Q: What is the target, and where does the binder sit on it?

A: It is acylphosphatase from Thermotoga maritima, a small enzyme that hydrolyses acyl phosphates. The binder, a helical minibinder of 92 residues, lays its first and third helices across a target helix and the neighbouring loops and strands.

Q: The target sequence is: MKALKIRVEGIVQGVGFRYFTRRVAKSLGVKGYVMNMDDGSVFIHAEGDENALRRFLNEVAKGPPAAVVTNVSVEETTPEGYEDFTIKYY

The starting binder is: MSALERYVKIAYELEEVEYKGYVSSSEARAIEREARSLAREVRELVRRGEAPPEIRSLAKSVNIDKKLVKRSNPRLYSALEELVAAAELVPQ

Backbone model:
């Protein structure tokens, strides 16, 4: 079990990015959450096995059809024990 | 279902619309009814001093493309504007 903090930059808000991210996470067994940040970026906390997280990052870097991903920043962090993947609106 | 939970459900449905790039007539009617009903509930909660502050934050977080919805479904657009206006009455 590993955990990642992921920051996604580009045209990534208002394009269904959070919905896309949750769908990908659930299909790969990745837990955590995704939220929009005030600076226009998308933040993701992702927990899972190493192979699931690698596949997850690959899909996030692609983004949904309307998105333009220009940068993906990744840092390792401590798993917090999430049992689902959600969108945080607040 | 609480007002906050109802709004989260609408927000998620709108996220799916943004992902798809369209909304069907039946989906639009359903979301419109939910949005107008929720706007009424939120205004009542505000009047009673009982509205959760998270409702205001949630409204800010939903980034629907208003031009797309307005062009394709003006009744849904109007309902979403009503809901946002109600949420903006909630104190921080």
């Amino acid at each position: 079990m590993k955990a990642l903090k992921i920051r996604v930059e580009g045209i990534v808000q208002g394009v269904g990015f959070r919905y896309f991210t949750r769908r990908v996470a659930k299909s790969l067994g990745v837990k955590g959450y995704v939220m929009n940040m005030d600076d226009g970026s998308v933040f993701i906390h992702a927990e899972g096995d190493e192979n699931a997280l690698r596949r997850f990052l690959n899909e996030v870097a692609k983004g949904p059809p309307a998105a333009v991903v220009t940068n993906v920043s990744v840092e390792e962090t401590t798993p917090e024990g999430y049992e689902d993947f959600t969108i945080k609106y607040y | 279902m609480s007002a906050l939970e109802r709004y989260v459900k609408i927000a998620y449905e709108l996220e799916e619309v943004e992902y798809k790039g369209y909304v069907s007539s039946s989906e639009a009617r359903a979301i419109e009814r939910e949005a107008r009903s929720l706007a009424r509930e939120v205004r009542e909660l505000v009047r009673r001093g009982e509205a959760p502050p998270e409702i205001r934050s949630l409204a800010k977080s939903v980034n629907i493309d208003k031009k797309l919805v307005k062009r394709s479904n003006p009744r849904l657009y109007s309902a979403l504007e009503e809901l946002v206006a109600a949420a903006e009455l909630v104190p921080q």

What kind of evidence is there for comparing its mutants?

A: All structures and binding outcomes here are computational predictions, not measurements.

Q: Relative to the starting design, is the Leu4→Pro mutant a tighter or a looser binder?

A: Far looser, by prediction. Leu4, in the binder's first helix, rests against target Tyr90, and the mutant has no reliable placement on the target. Proline lacks the backbone NH that helices use for hydrogen bonding, so it may distort the helix as well as remove that packing.

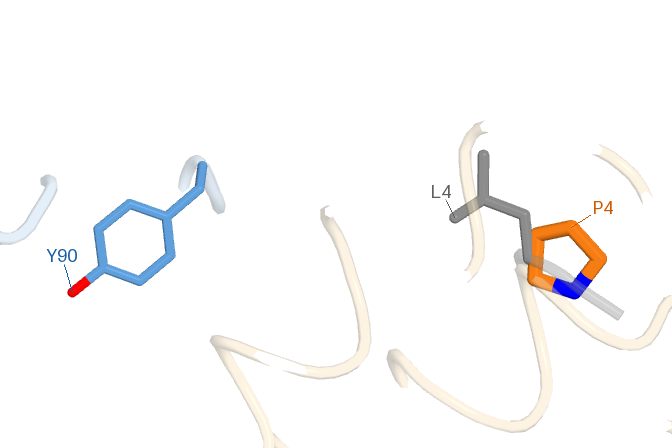
Leu4→Pro beside target Tyr90, with the old side chain in gray, the new one in orange and target residues in blue. Here and below, any dashes link polar atoms that lie close in one sampled model; only those that persist from model to model count as bonds in the text.

Q: After Lys60→Tyr, does the binder hold the target more or less avidly?

A: Much less avidly, the prediction suggests. Binder Lys60, in the third helix, has no consistent target partner in the starting design, yet the mutant's bound position becomes uncertain. The contacts don't explain this loss.

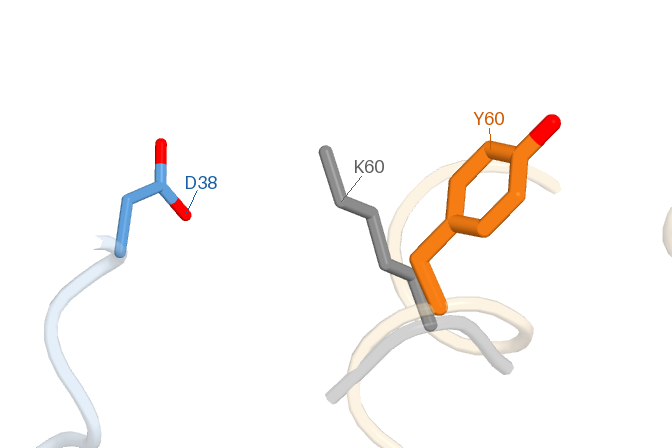
Lys60→Tyr, laid onto the earlier design's pose, near target Asp38.

Q: What does Glu15→Arg do to binding strength?

A: Predicted strength drops sharply. Glu15, in the binder's first helix, forms a salt bridge with target Arg18 and lies against target Tyr89. Arginine would set one positive charge against another, which probably explains why no convincing complex emerges.

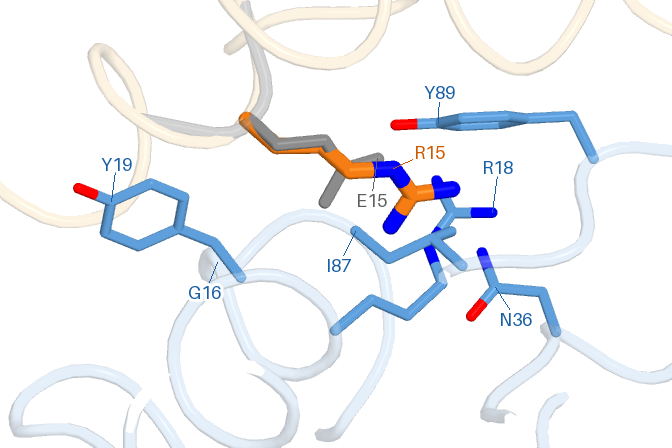
Glu15→Arg, overlaid on the earlier pose, with target Arg18, Tyr19 and Tyr89.

Q: Would Ser61→Phe strengthen the binder's grip?

A: No, the modelled grip is far weaker. Binder Ser61, in the third helix, hydrogen-bonds to target Arg18 through both backbone and side chain, and touches target Tyr89. Phenylalanine has no hydroxyl and is probably too large for the space. The mutant finds no dependable position.

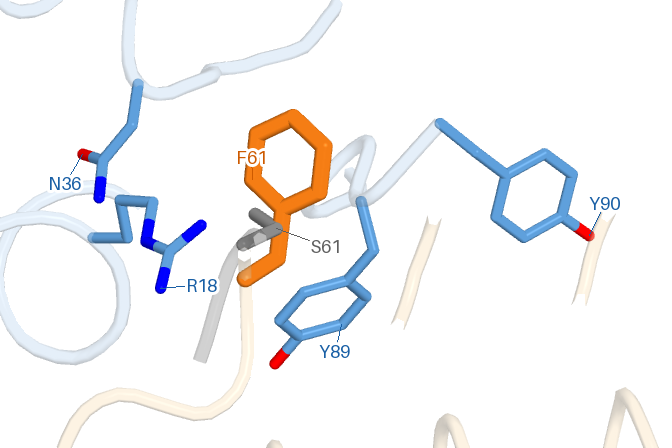
Ser61→Phe, overlaid on the earlier pose, with target Arg18, Asn36, Tyr89 and Tyr90.

Q: Is complex formation favoured or disfavoured by Glu18→Ala?

A: Strongly favoured in the prediction, and this mutant becomes the current lead. In the binder's first helix, Glu18 lies against target Gly14, whereas Ala18 meets target Val15. Binder Glu15 also gains a hydrogen bond to the backbone of target Tyr19, while losing its packing with target Tyr89. A methyl group plausibly suits this loop better than a carboxylate, which is costly to take out of water.

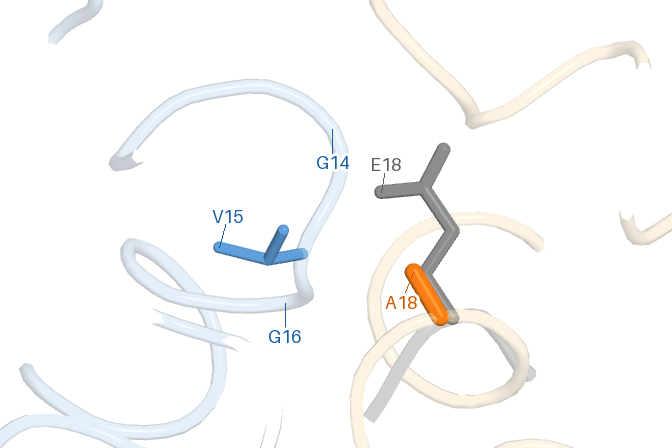
Glu18→Ala beside target Gly14, Val15 and Gly16.

Q: With Ala18 carried forward, is the Glu15→Arg mutant tighter or looser than the current lead?

A: It is computed to be far looser. The lead's Glu15 pairs with target Arg18 and bonds to the backbone of target Tyr19, while the mutant has no trustworthy bound arrangement. Reversing the charge appears just as unsuitable in this background.

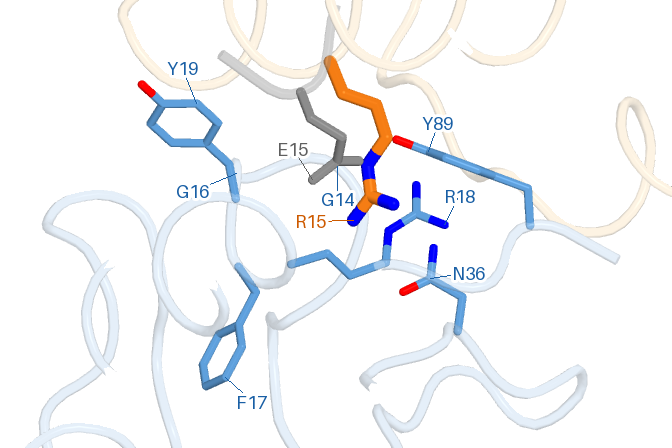
Glu15→Arg in the Ala18 binder, overlaid on the earlier pose, with target Arg18, Tyr19 and Tyr89.

Q: Does Glu15→Tyr make binding more or less avid?

A: Far less avid, as modelled. Tyrosine brings no positive charge to repel target Arg18, but it cannot keep the salt bridge, and the mutant's placement is again unresolved. Both the lost charge and the ring's bulk could contribute.

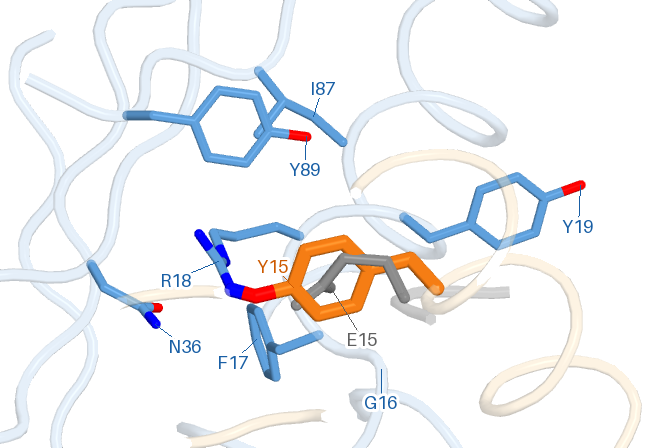
Glu15→Tyr among target Arg18, Tyr19, Ile87 and Tyr89.

Q: How does the binder replacement Tyr19→Phe affect binding strength?

A: Predicted strength is about the same, so the lead keeps tyrosine. Either ring reaches from the first helix to the target's Tyr19, Phe20 and Pro64. That suggests the ring does the work on this largely nonpolar patch, and the hydroxyl adds little.

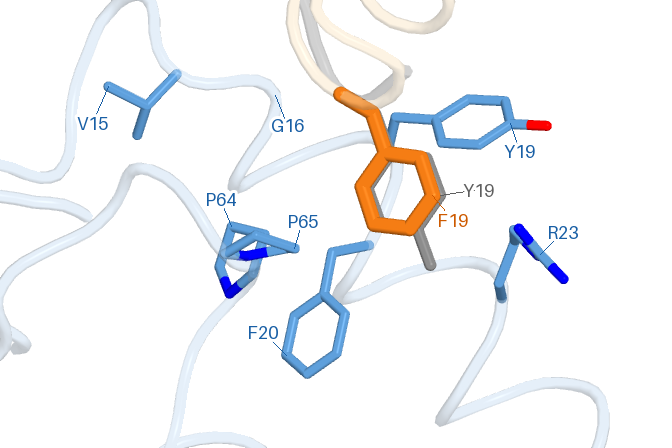
Binder Tyr19→Phe with target Tyr19, Phe20, Arg23 and Pro64.

Q: Would Leu58→Phe give a firmer hold?

A: No, the expected hold is much weaker. Leucine and phenylalanine both contact target Tyr89 and Tyr90 from the third helix, but their surroundings change. Binder Leu4 and Glu54 lose touch with target Tyr90, and binder Ser61 loses its backbone bond to target Arg18. Binder Ile64 gains packing with target Gln13, and binder Asp65 a salt bridge with target Arg18, without making up the difference. The larger ring may shift how the helices sit.

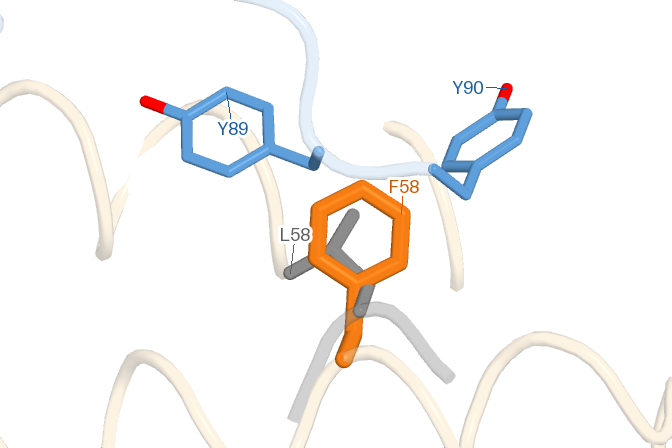
Leu58→Phe beside target Tyr89 and Tyr90.

Q: Does Ser61→Tyr favour or disfavour the complex?

A: It heavily disfavours the predicted complex. In the current lead, Ser61 hydrogen-bonds to target Arg18 and the backbone of target Tyr89. Tyrosine gives up those bonds and leans on target Arg18, Asn36 and Tyr89. Salt bridges appear from binder Lys60 to target Asp38 and from binder Asp65 to target Arg18, so new contacts alone are a poor guide. Taken with the phenylalanine mutant, this points to a place for a small polar residue.

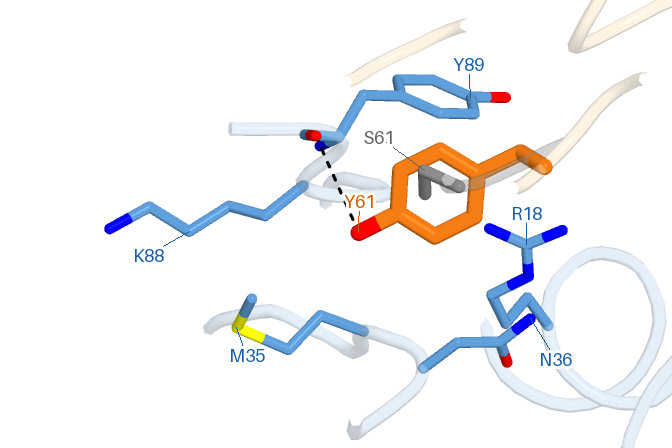
Ser61→Tyr with target Arg18, Asn36 and Tyr89.

Q: Is the Ala11→Trp mutant tighter or looser than the current lead?

A: Much looser, the prediction says. Binder Ala11 presents just a methyl group from the first helix to target Tyr89. With tryptophan there is no credible docked position, most likely because the indole cannot fit where the proteins approach so closely.

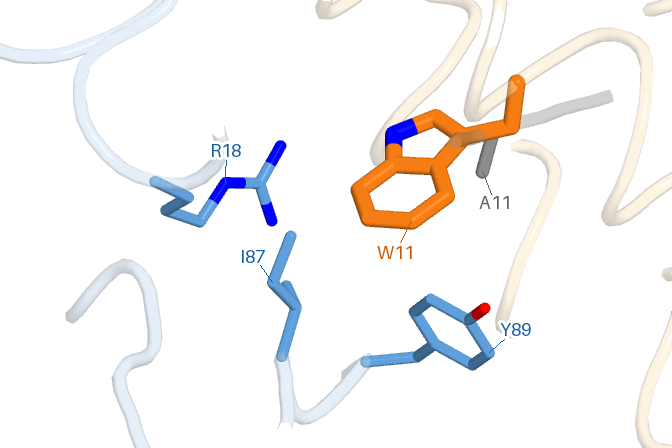
Ala11→Trp with target Arg18, Ile87 and Tyr89.

Q: After Glu15→Asp, is the target bound more or less avidly?

A: Far more avidly, by computation, so Asp15 joins Ala18 in the current lead. Aspartate keeps the salt bridge with target Arg18. It gives up the bond to the backbone of target Tyr19, and instead hydrogen-bonds to and nestles against target Tyr89. Binder Ser61 also gains a backbone hydrogen bond to target Asn36. The same charge on a chain one carbon shorter seems to fit this space better.

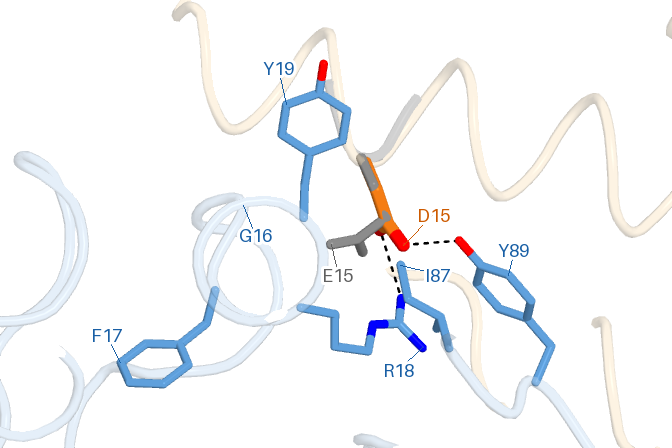
Glu15→Asp among target Arg18, Tyr19, Ile87 and Tyr89.

Q: What is the impact of Asp15→Ala on binding strength?

A: Modelled strength falls steeply. Alanine can make neither the salt bridge with target Arg18 nor the hydrogen bond to target Tyr89, and no well-defined complex results. Aspartate's advantage therefore seems to need the carboxylate, and not merely a shorter side chain.

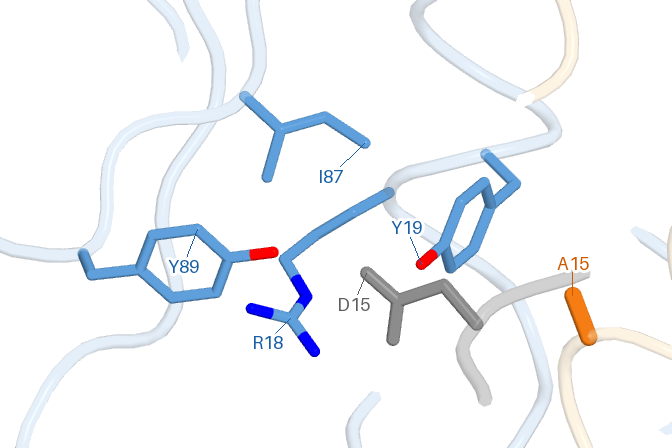
Asp15→Ala with target Arg18, Tyr19, Ile87 and Tyr89.

Q: Would Tyr12→Ile strengthen the grip?

A: No, it is predicted to weaken it greatly. Binder Tyr12, in the first helix, spans target Tyr19 and Ile87, hydrogen-bonds to target Arg22, and makes a backbone hydrogen bond to target Tyr89. Isoleucine only rests against that Tyr89. The packing of binder Asp15 moves from target Tyr89 to target Arg18 and Tyr19, and binder Ser61 loses its backbone bonds to target Arg18 and Asn36, though binder Asp65 gains a salt bridge to that arginine. A short branched chain apparently lacks the reach and polar tip needed here.

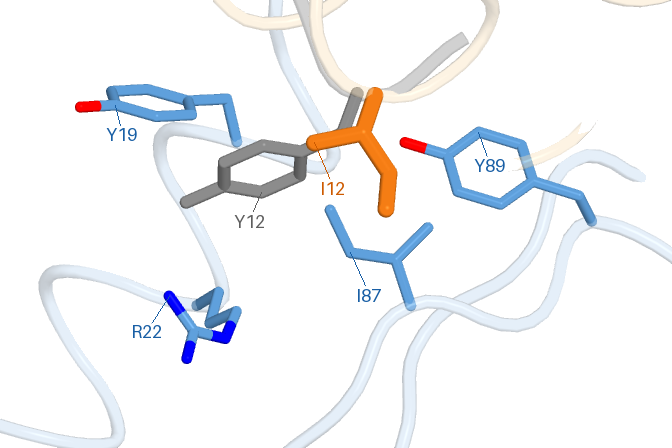
Tyr12→Ile with target Tyr19, Arg22, Ile87 and Tyr89.

Q: Is complex formation favoured or disfavoured by Asp65→Leu?

A: Favoured, as computed, and Leu65 is carried forward with Asp15 and Ala18. In the binder's third helix, Asp65 only grazes target Gly14, whereas leucine settles against it. Binder Ser57 also comes into contact with target Tyr90. Glycine leaves its backbone exposed, and covering it with a nonpolar side chain may explain the gain. There is a trade: binder Ser61 loses its backbone bonds to target Arg18 and Asn36, and its bond to the backbone of target Tyr89.

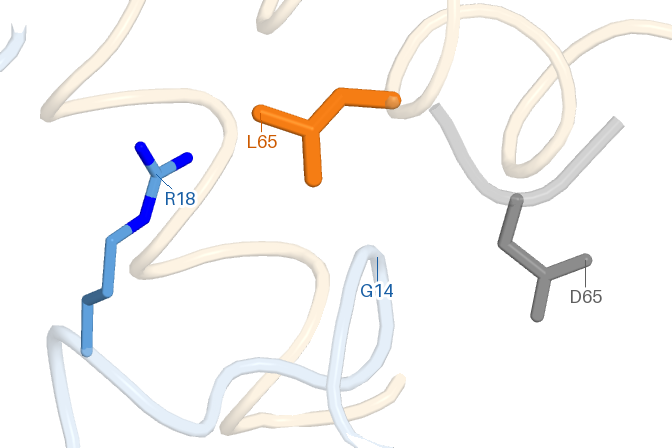
Asp65→Leu, with the old binder laid onto the new pose, near target Gly14 and Arg18.

Q: Against that lead, is the Asp15→Arg mutant tighter or looser?

A: Far looser in the prediction. The carboxylate that engages target Arg18 and Tyr89 is gone, and the binder cannot be placed with any certainty. As with the earlier arginine mutants, repulsion from target Arg18 is a likely cause.

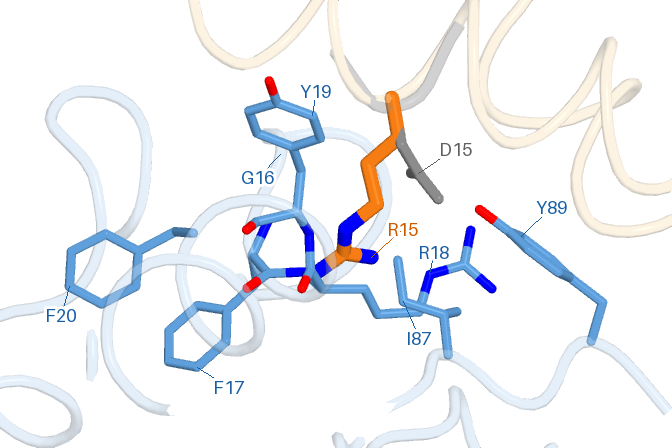
Asp15→Arg, overlaid on the earlier pose, with target Arg18, Tyr19 and Tyr89.

Q: With Leu65→Lys, does the binder bind more or less avidly?

A: Much less avidly, as modelled. Leucine's packing against target Gly14 gives way to a positive charge near target Arg18, which probably repels it. Binder Lys60 also loses the salt bridge it makes with target Asp38 in the current lead. A new hydrogen bond from binder Tyr19 to target Arg23 doesn't compensate.

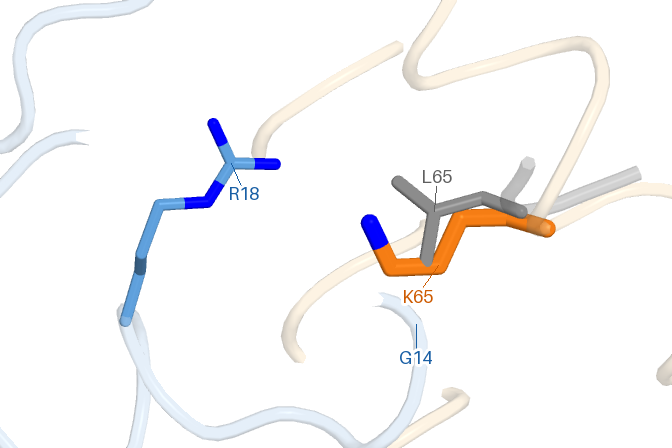
Leu65→Lys near target Gly14 and Arg18.

Q: Which design comes out best overall?

A: The one carrying Glu15→Asp/Glu18→Ala/Asp65→Leu. It is predicted to bind far better than the start, and its interface is modelled with confidence. Its sequence is: MSALERYVKIAYELDEVAYKGYVSSSEARAIEREARSLAREVRELVRRGEAPPEIRSLAKSVNILKKLVKRSNPRLYSALEELVAAAELVPQ

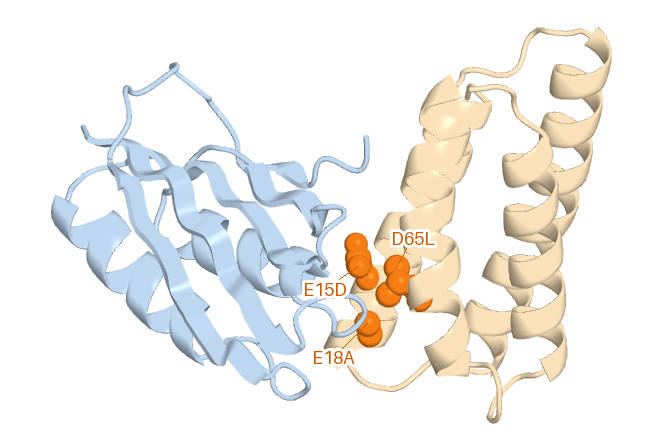
The whole final complex, with the target in pale blue, the binder in pale orange and the Glu15→Asp/Glu18→Ala/Asp65→Leu side chains as orange spheres.

Q: What does this target want from a binder?

A: The predictions favour an interface built around target Arg18 and Tyr89. Binder position 15 needs a carboxylate to pair with that arginine, preferably aspartate, and position 61 suits a small hydrogen-bonding residue such as serine. Binder Ala11 and Leu58 fit against target Tyr89, while binder Leu4 and Leu58 cover target Tyr90.

They also favour aromatic rings facing the target helix: tyrosine at binder position 12, and tyrosine or phenylalanine at 19. Beside target Gly14 and Val15, nonpolar residues fare better than acidic ones, with alanine at binder position 18 and leucine at 65.

In the binder, the predictions argue against positive charge at 15 or 65, aromatic bulk at 11, 15, 58 or 61, and proline at 4. They also prefer lysine to tyrosine at 60, where the final design pairs it with target Asp38.